User: Which surface of the target does this binder cover? The target is the putative universal stress protein SH1215 from Styela clava, possibly just one domain.

Target: MAEYTELENQEEDGGLRIMVCVDGSNHADAAFDFYVGNFHRPENRVIFIHVANLIMPSNIYTGGMGVMIPSGPSQDDVQKERKRVKELKEKYHEKCMQMGVKKHEFVAFMEGDHGLGATIVDAAKKRSVNTIVCGCRGLGAIRRTILGSVSDYVLHHSHVPTLICPKKSRN

Starting minibinder: MVEIEIRRTEGREILFLRFFEDDEEIILIFAENISDSSEEERKAAERMLRYILEFMRRVLRRLRR

A model of the two together, with the target as the first chain:
């Protein structure tokens, strides 16, 4: 189940709400590190977003309608994804504590019907995000595509400023 | 070597920064929606852009050696 945190203030502190897209890759790690090293201010809030394509069938988490979707993922797939999400959340919490990013939260979503990029853009709108930060997939070793397909989609379809951060060049 | 490109399309402004150091290409890309923004959204985008410009100034000083 995704967990949300409301913004506490209407606010006089003036911090930006920064969404960072994470998937466990080195590109996502590098994007976050680059943001923190160059642009982060203590008043900013970092909202980590992870979108999975195998998280629980959407109708289970609240007990709403329907119970089981026959074409849904297996229990093993669900458990693997839950573990991955938990590990990502713990990883980025630890990175934030080590780097002094006190205002942070982590949200996980199931990929929507229109794809990963669209899901990210919609999430940014719903959370009143001021800026989206993504990694630039494929920039280091492969030259034919400067951006991964998801980063390209977000860059061109987002309604907020979008920052595509480079992969760290050190090795 | 540093390459700087600004593209303006209908509704978006895209800034490309390319750094070429030691056989690696490092690209920083910033895109901003320049239409239908509220005053608060514009202020937030301006603050992020200011941080990017300061970053660019630091890089350019380093490369002028």

Reply: It covers the target's strand from Thr162 to Cys165, nearby loops, and helical patches around Phe39 and Leu155. All structures and outcomes here are computed predictions, not laboratory measurements. Mutated residues are always the binder's, and the partners they touch are the target's.

User: Glu25 grazes the target's Leu139 and Arg143. How does aspartate in place of Glu25 compare with the starting design?

Reply: Predicted affinity is about the same. Asp25 forms a salt bridge with Lys168, apparently worth little, so the start remains the running best.

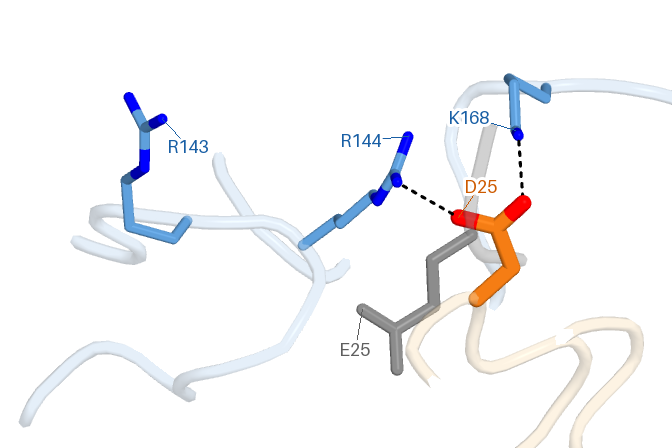
Aspartate in place of Glu25 near Arg143, Arg144 and Lys168, with the old side chain gray, the new one orange and target residues blue. In every panel, a dashed line is a polar contact in that particular model; the discussion ignores those that don't recur across predictions.

User: Take valine in place of Ile27, serine in place of Ala31, asparagine in place of Arg47 and glycine in place of Tyr51. Ile27 grazes Ile164, Cys165 and Pro166; Ala31 meets Leu155 and pairs backbones with Thr162; Arg47 touches Leu16 and hydrogen-bonds to Gly14; Tyr51 rests on Arg41. Does the complex tighten or loosen?

Reply: Neither; the modelled strength hardly changes, and the mutations are dropped. The binder shifts, Val27 meets Ile146 and Ser31 adds a hydrogen bond to Leu155, while the Gly14 and Arg41 contacts go. Gains and losses may cancel.

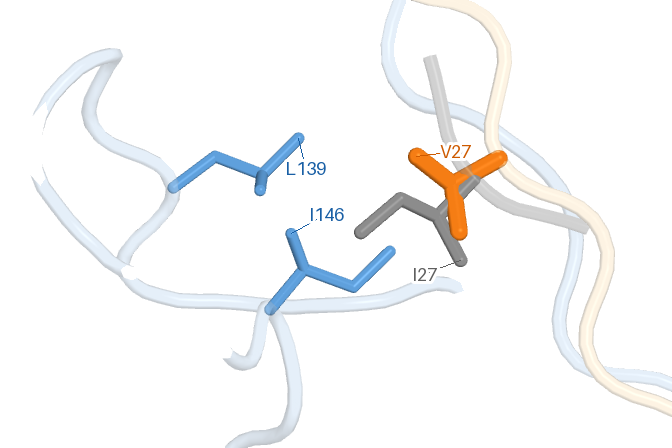
Valine in place of Ile27, with Leu139 and Ile146.

User: Does proline in place of Glu25, with its faint Leu139 and Arg143 contacts, bind more tightly or more loosely?

Reply: Far more tightly, by prediction, making it the running best. Pro25 sits against Leu139. Its nonpolar ring probably suits leucine better than either acid does, and may also stiffen the backbone.

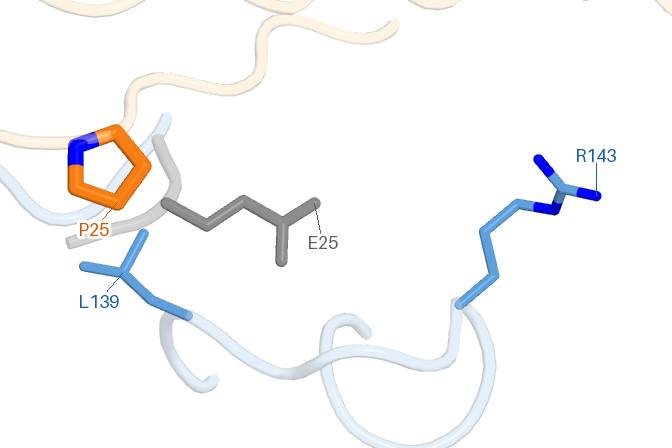
Proline in place of Glu25, with Leu139 and Arg143.

User: Arg12 touches His156 and hydrogen-bonds to the backbone of Leu155 and Ser158; Phe16 has no lasting contact. How does proline in place of Arg12, with leucine in place of Phe16, compare?

Reply: It falls far short of the running best in predicted affinity. Pro12 keeps only His156, and Leu16 of the binder makes no stable contact. Proline cannot donate hydrogen bonds and disrupts strands, a likely cause, though the mutations are not separated.

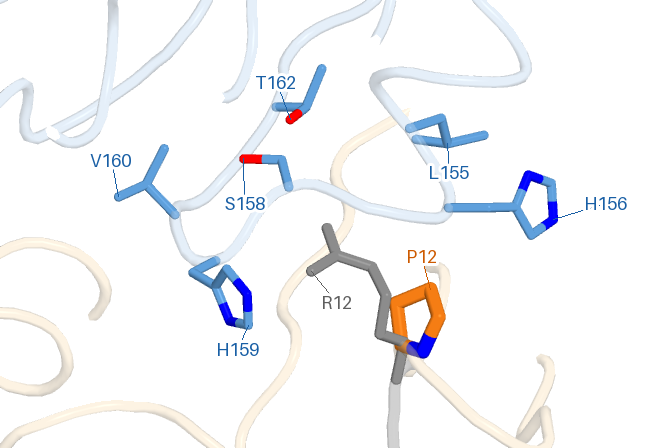
Proline in place of Arg12, with Leu155, His156, Ser158 and nearby residues.

User: Neither Phe19 nor Asp36 touches the target consistently. Does tyrosine in place of Phe19, with glycine in place of Asp36, tighten or loosen the complex?

Reply: It tightens the modelled complex and becomes the running best. Tyr19 only brushes Phe34, and Gly36 stays clear. Elsewhere, the binder's Ile26 reaches Lys168 and its Asn33 hydrogen-bonds to His159, so the benefit may be indirect.

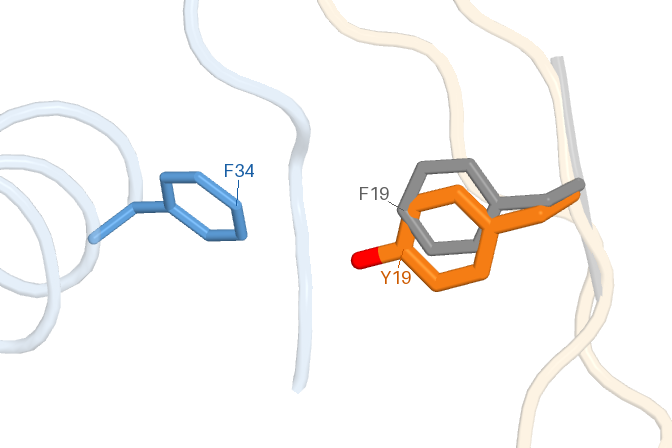
Tyrosine in place of Phe19, with Phe34.

User: Consider glutamine in place of Phe20, methionine in place of Phe30, lysine in place of Ala31 and phenylalanine in place of Glu32. Phe20 grazes Arg143, Phe30 covers Pro161 and Leu163, Ala31 meets Leu155 and Thr162, and Glu32 grazes Pro161. Tighter or looser?

Reply: Looser in the prediction, so the running best stands. Met30 keeps both partners, while Gln20 and Phe32 have none. Lys31 adds hydrogen bonds to Leu155 and Ser158, but the binder's Arg12 loses its own there. Lysine may displace it, though any of the mutations could contribute.

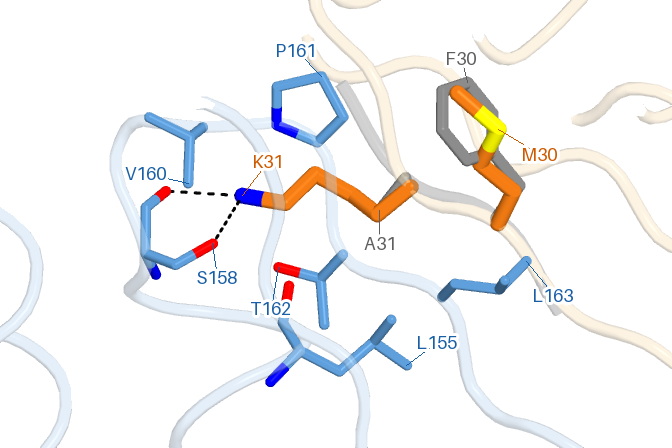
Lysine in place of Ala31 and methionine in place of Phe30, with Leu155, Ser158 and Val160 through Leu163.

User: How about tyrosine in place of Phe20, valine in place of Ile27, glutamine in place of Asn33 and glutamate in place of Arg47? Phe20 grazes Arg143, Ile27 now lies on Leu139 and Thr145, Asn33 bonds to His159, and Arg47 meets Gly14 and Leu16.

Reply: Predicted affinity falls far below the running best. No reliable arrangement emerges, so there are no contacts to single out a cause.

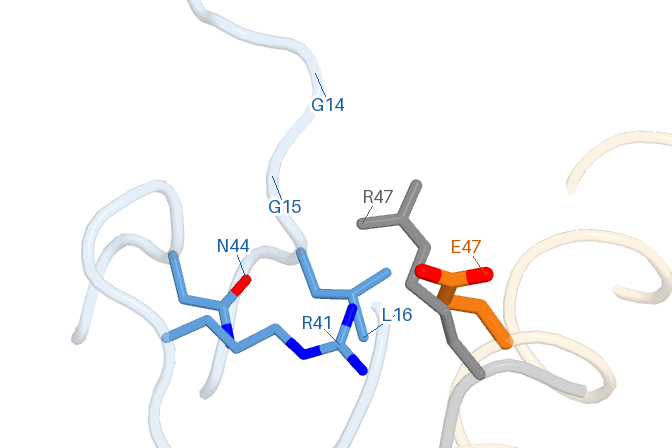
Glutamate in place of Arg47, with Gly14, Leu16, Arg41 and nearby residues.

User: Thr9 just reaches His156. Does lysine in place of Thr9 tighten or loosen the complex?

Reply: It loosens the modelled complex greatly and is discarded. Lys9 leans on His156, but the binder's Arg12, Ile26 and Glu40 lose contacts with Ser158, Lys168 and Asn130, respectively. The long, positive side chain may unsettle nearby Arg12.

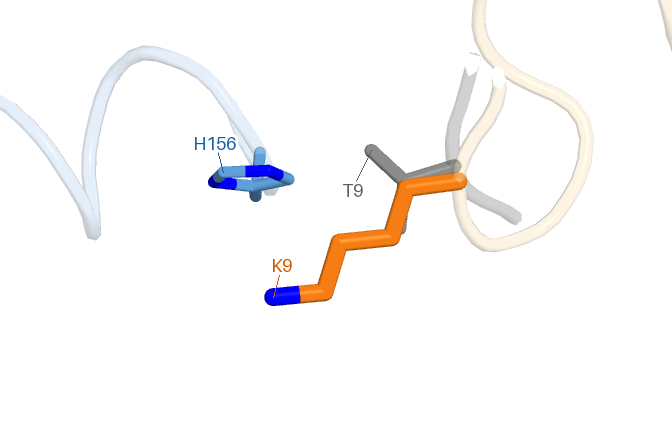
Lysine in place of Thr9, with His156.

User: Leu28 nestles among Phe39, Leu163 and Cys165. Does valine in place of Leu28 bind more tightly or more loosely?

Reply: Much more loosely, the prediction says, so leucine stays. Val28 touches Phe34 and Pro166 instead. Valine is probably too short to fill this hydrophobic hollow.

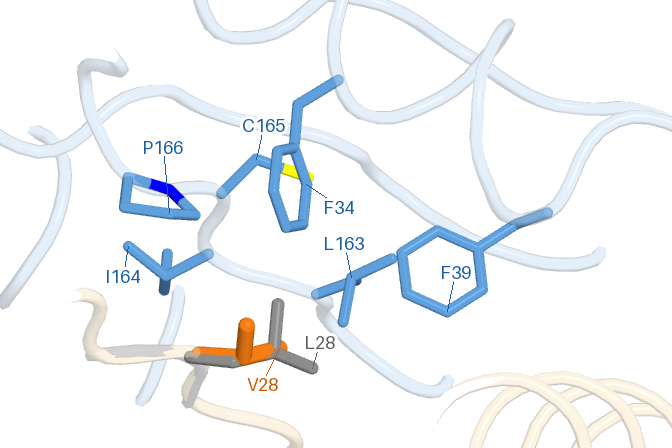
Valine in place of Leu28, with Phe34, Phe39 and Leu163 through Pro166.

User: Lys43 makes no persistent target contact. How does arginine in place of Lys43 compare?

Reply: It closely matches the running best in predicted affinity and is not adopted. Arg43 also finds no partner, and the charge is unchanged.

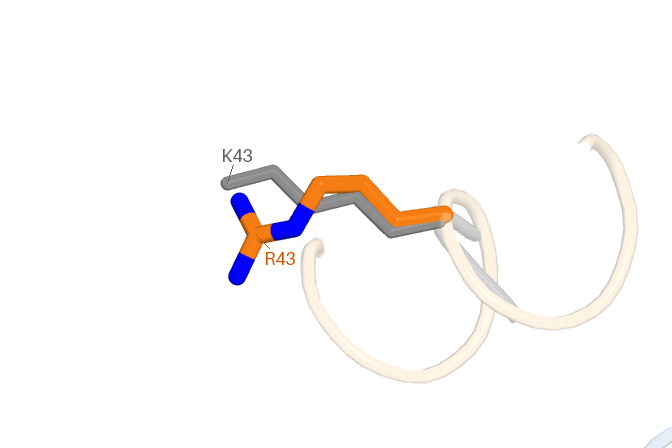
Arginine in place of Lys43, with no target residue close enough to draw.

User: Arg58 hydrogen-bonds to the backbone of Asn38. Does leucine in place of Arg58 tighten or loosen the complex?

Reply: It loosens the modelled complex sharply, leaving no trustworthy placement, so arginine stays. Leucine's side chain cannot make that bond, which may anchor this end of the binder's helix.

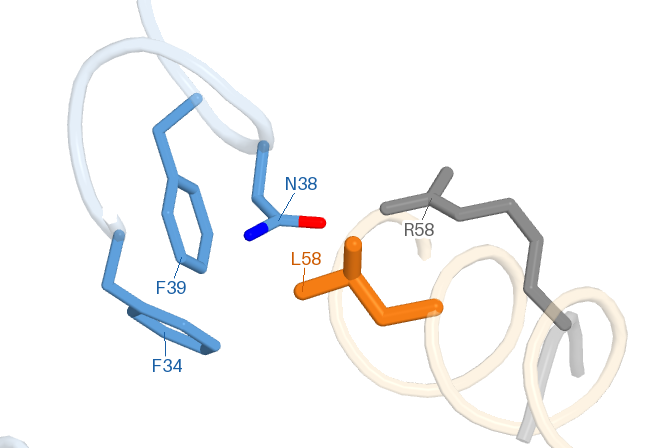
Leucine in place of Arg58, with Phe34, Asn38 and Phe39.

User: Phe55 lies against Phe34, Asn38 and Phe39. Does aspartate in place of Phe55 bind more tightly or more loosely?

Reply: Far more loosely, by prediction, and it is rejected. The binder's position becomes uncertain. A small, charged group likely pays to shed water beside these aromatic rings and offers little packing in return.

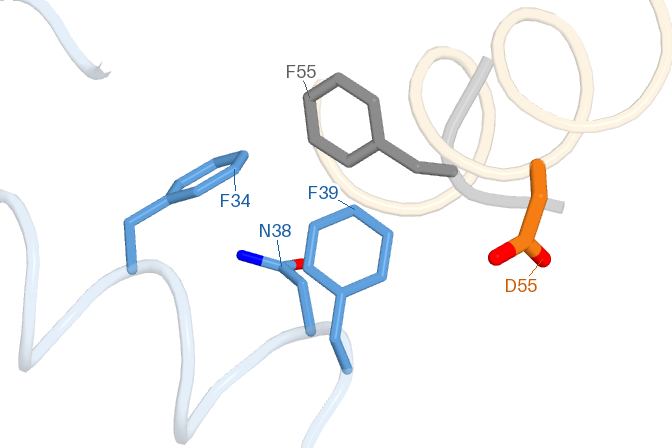
Aspartate in place of Phe55, with Phe34, Asn38 and Phe39.

User: Arg12 engages Leu155, His156 and Ser158, and Ile27 engages Leu139 and Thr145. How does glutamate in place of Arg12, with valine in place of Ile27, compare?

Reply: Its predicted affinity is far below the running best, with no dependable docking. Glutamate cannot donate arginine's hydrogen bonds to backbone oxygens, a plausible cause, but valine may share the blame.

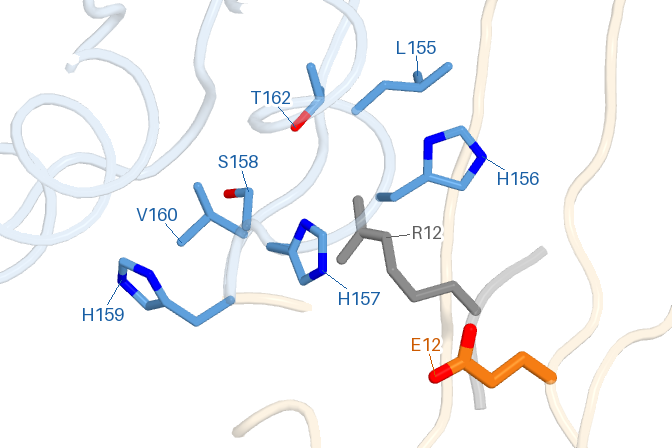
Glutamate in place of Arg12, laid onto the earlier design's pose, with Leu155 through Val160 and Thr162.

User: Does leucine in place of Ile27 alone, at that Leu139 and Thr145 contact, tighten or loosen the complex?

Reply: It loosens the modelled complex markedly, so isoleucine stays. Leu27 meets Phe34 as the binder shifts. The binder's Leu28 now pairs with Ile164, and its Arg12 loses both hydrogen bonds. Leucine's different branching seems to put the strands out of register.

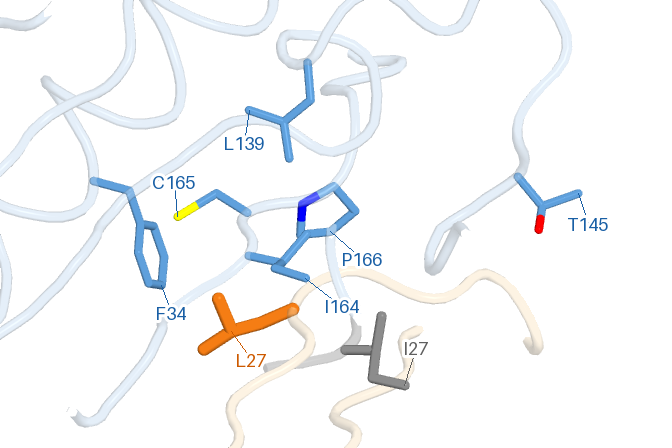
Leucine in place of Ile27, with Phe34, Leu139, Thr145 and Ile164 through Pro166.

User: Tyr51 rests on Arg41. Does arginine in place of Tyr51 bind more tightly or more loosely?

Reply: Much more loosely in the prediction, so the running best holds. No convincing complex forms, plausibly because the new positive charge repels the target's Arg41.

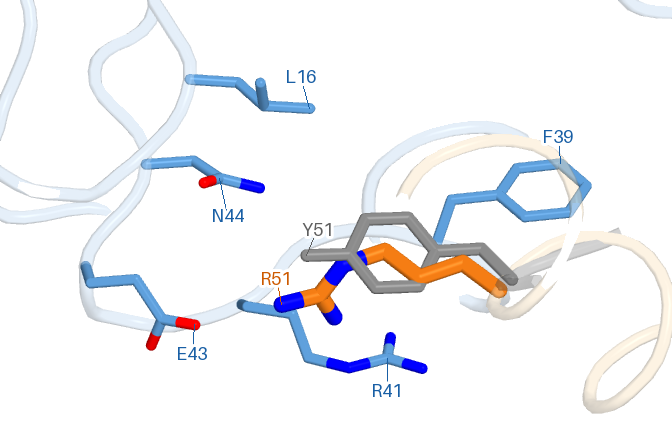
Arginine in place of Tyr51, laid onto the earlier design's pose, with Phe39, Arg41, Glu43 and nearby residues.

User: Take glutamate in place of Thr9, glycine in place of Ala31, arginine in place of Glu32 and aspartate in place of Tyr51. Thr9 grazes His156, Ala31 meets Leu155 and Thr162, Glu32 grazes Pro161, and Tyr51 rests on Arg41. How does this step compare?

Reply: It outperforms the running best in predicted affinity and replaces it. Asp51 forms a salt bridge with Arg41, Gly31 keeps only the Thr162 backbone bond, Glu9 brushes His156, and Arg32 has no steady partner. The charge pairing is an appealing explanation, but no variant isolates it.

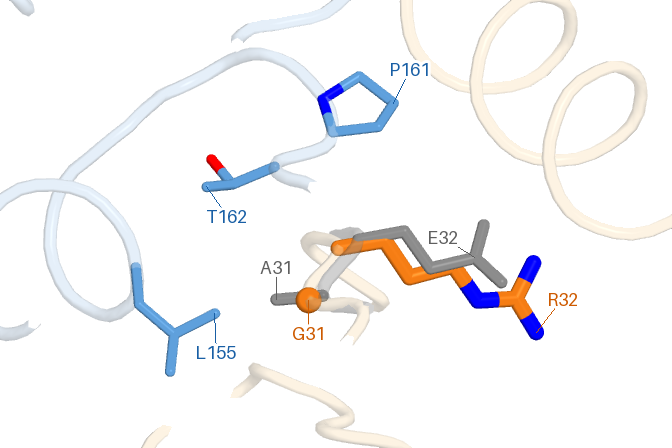
Glycine in place of Ala31 and arginine in place of Glu32, with Leu155, Pro161 and Thr162.

User: Which design is best overall?

Reply: That one, carrying Glu9, Tyr19, Pro25, Gly31, Arg32, Gly36 and Asp51. It is predicted to bind far better than the start, with a confidently modelled interface.

Final design: MVEIEIRREEGREILFLRYFEDDEPIILIFGRNISGSSEEERKAAERMLRDILEFMRRVLRRLRR

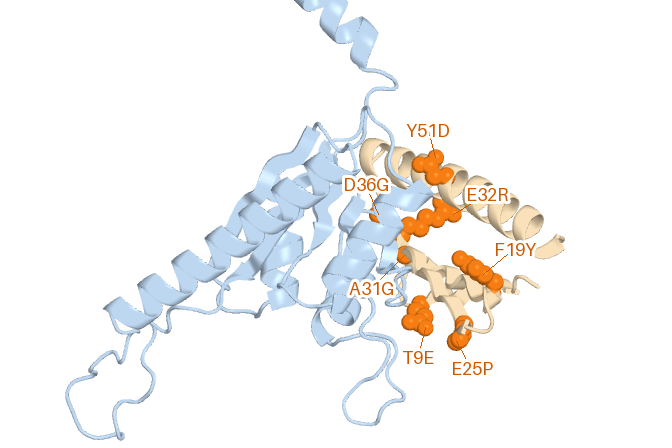
The whole final complex, target pale blue and binder pale orange, with side chains that differ from the start as orange spheres.

User: What does this target want from a binder?

Reply: The predictions favor a strand whose backbone pairs with the target's Ile164 and Thr162, through binder positions 29 and 31. Hydrophobic shape matters around it: proline at 25, isoleucine at 27, leucine at 28, and the Ile29 and Phe30 side chains over Leu155 and Leu163. On the binder's helix, Phe55 covers the target's Phe34 and Phe39. Arginines at 12 and 58 supply hydrogen bonds to the target's backbone. With less certainty, the predictions favor a small residue at 31 and an acid at 51, facing the target's Arg41.

They disfavor lysine at 9, arginine at 51, aspartate at 55, replacing either hydrogen-bonding arginine, and even the modest swaps to leucine at 27 or valine at 28.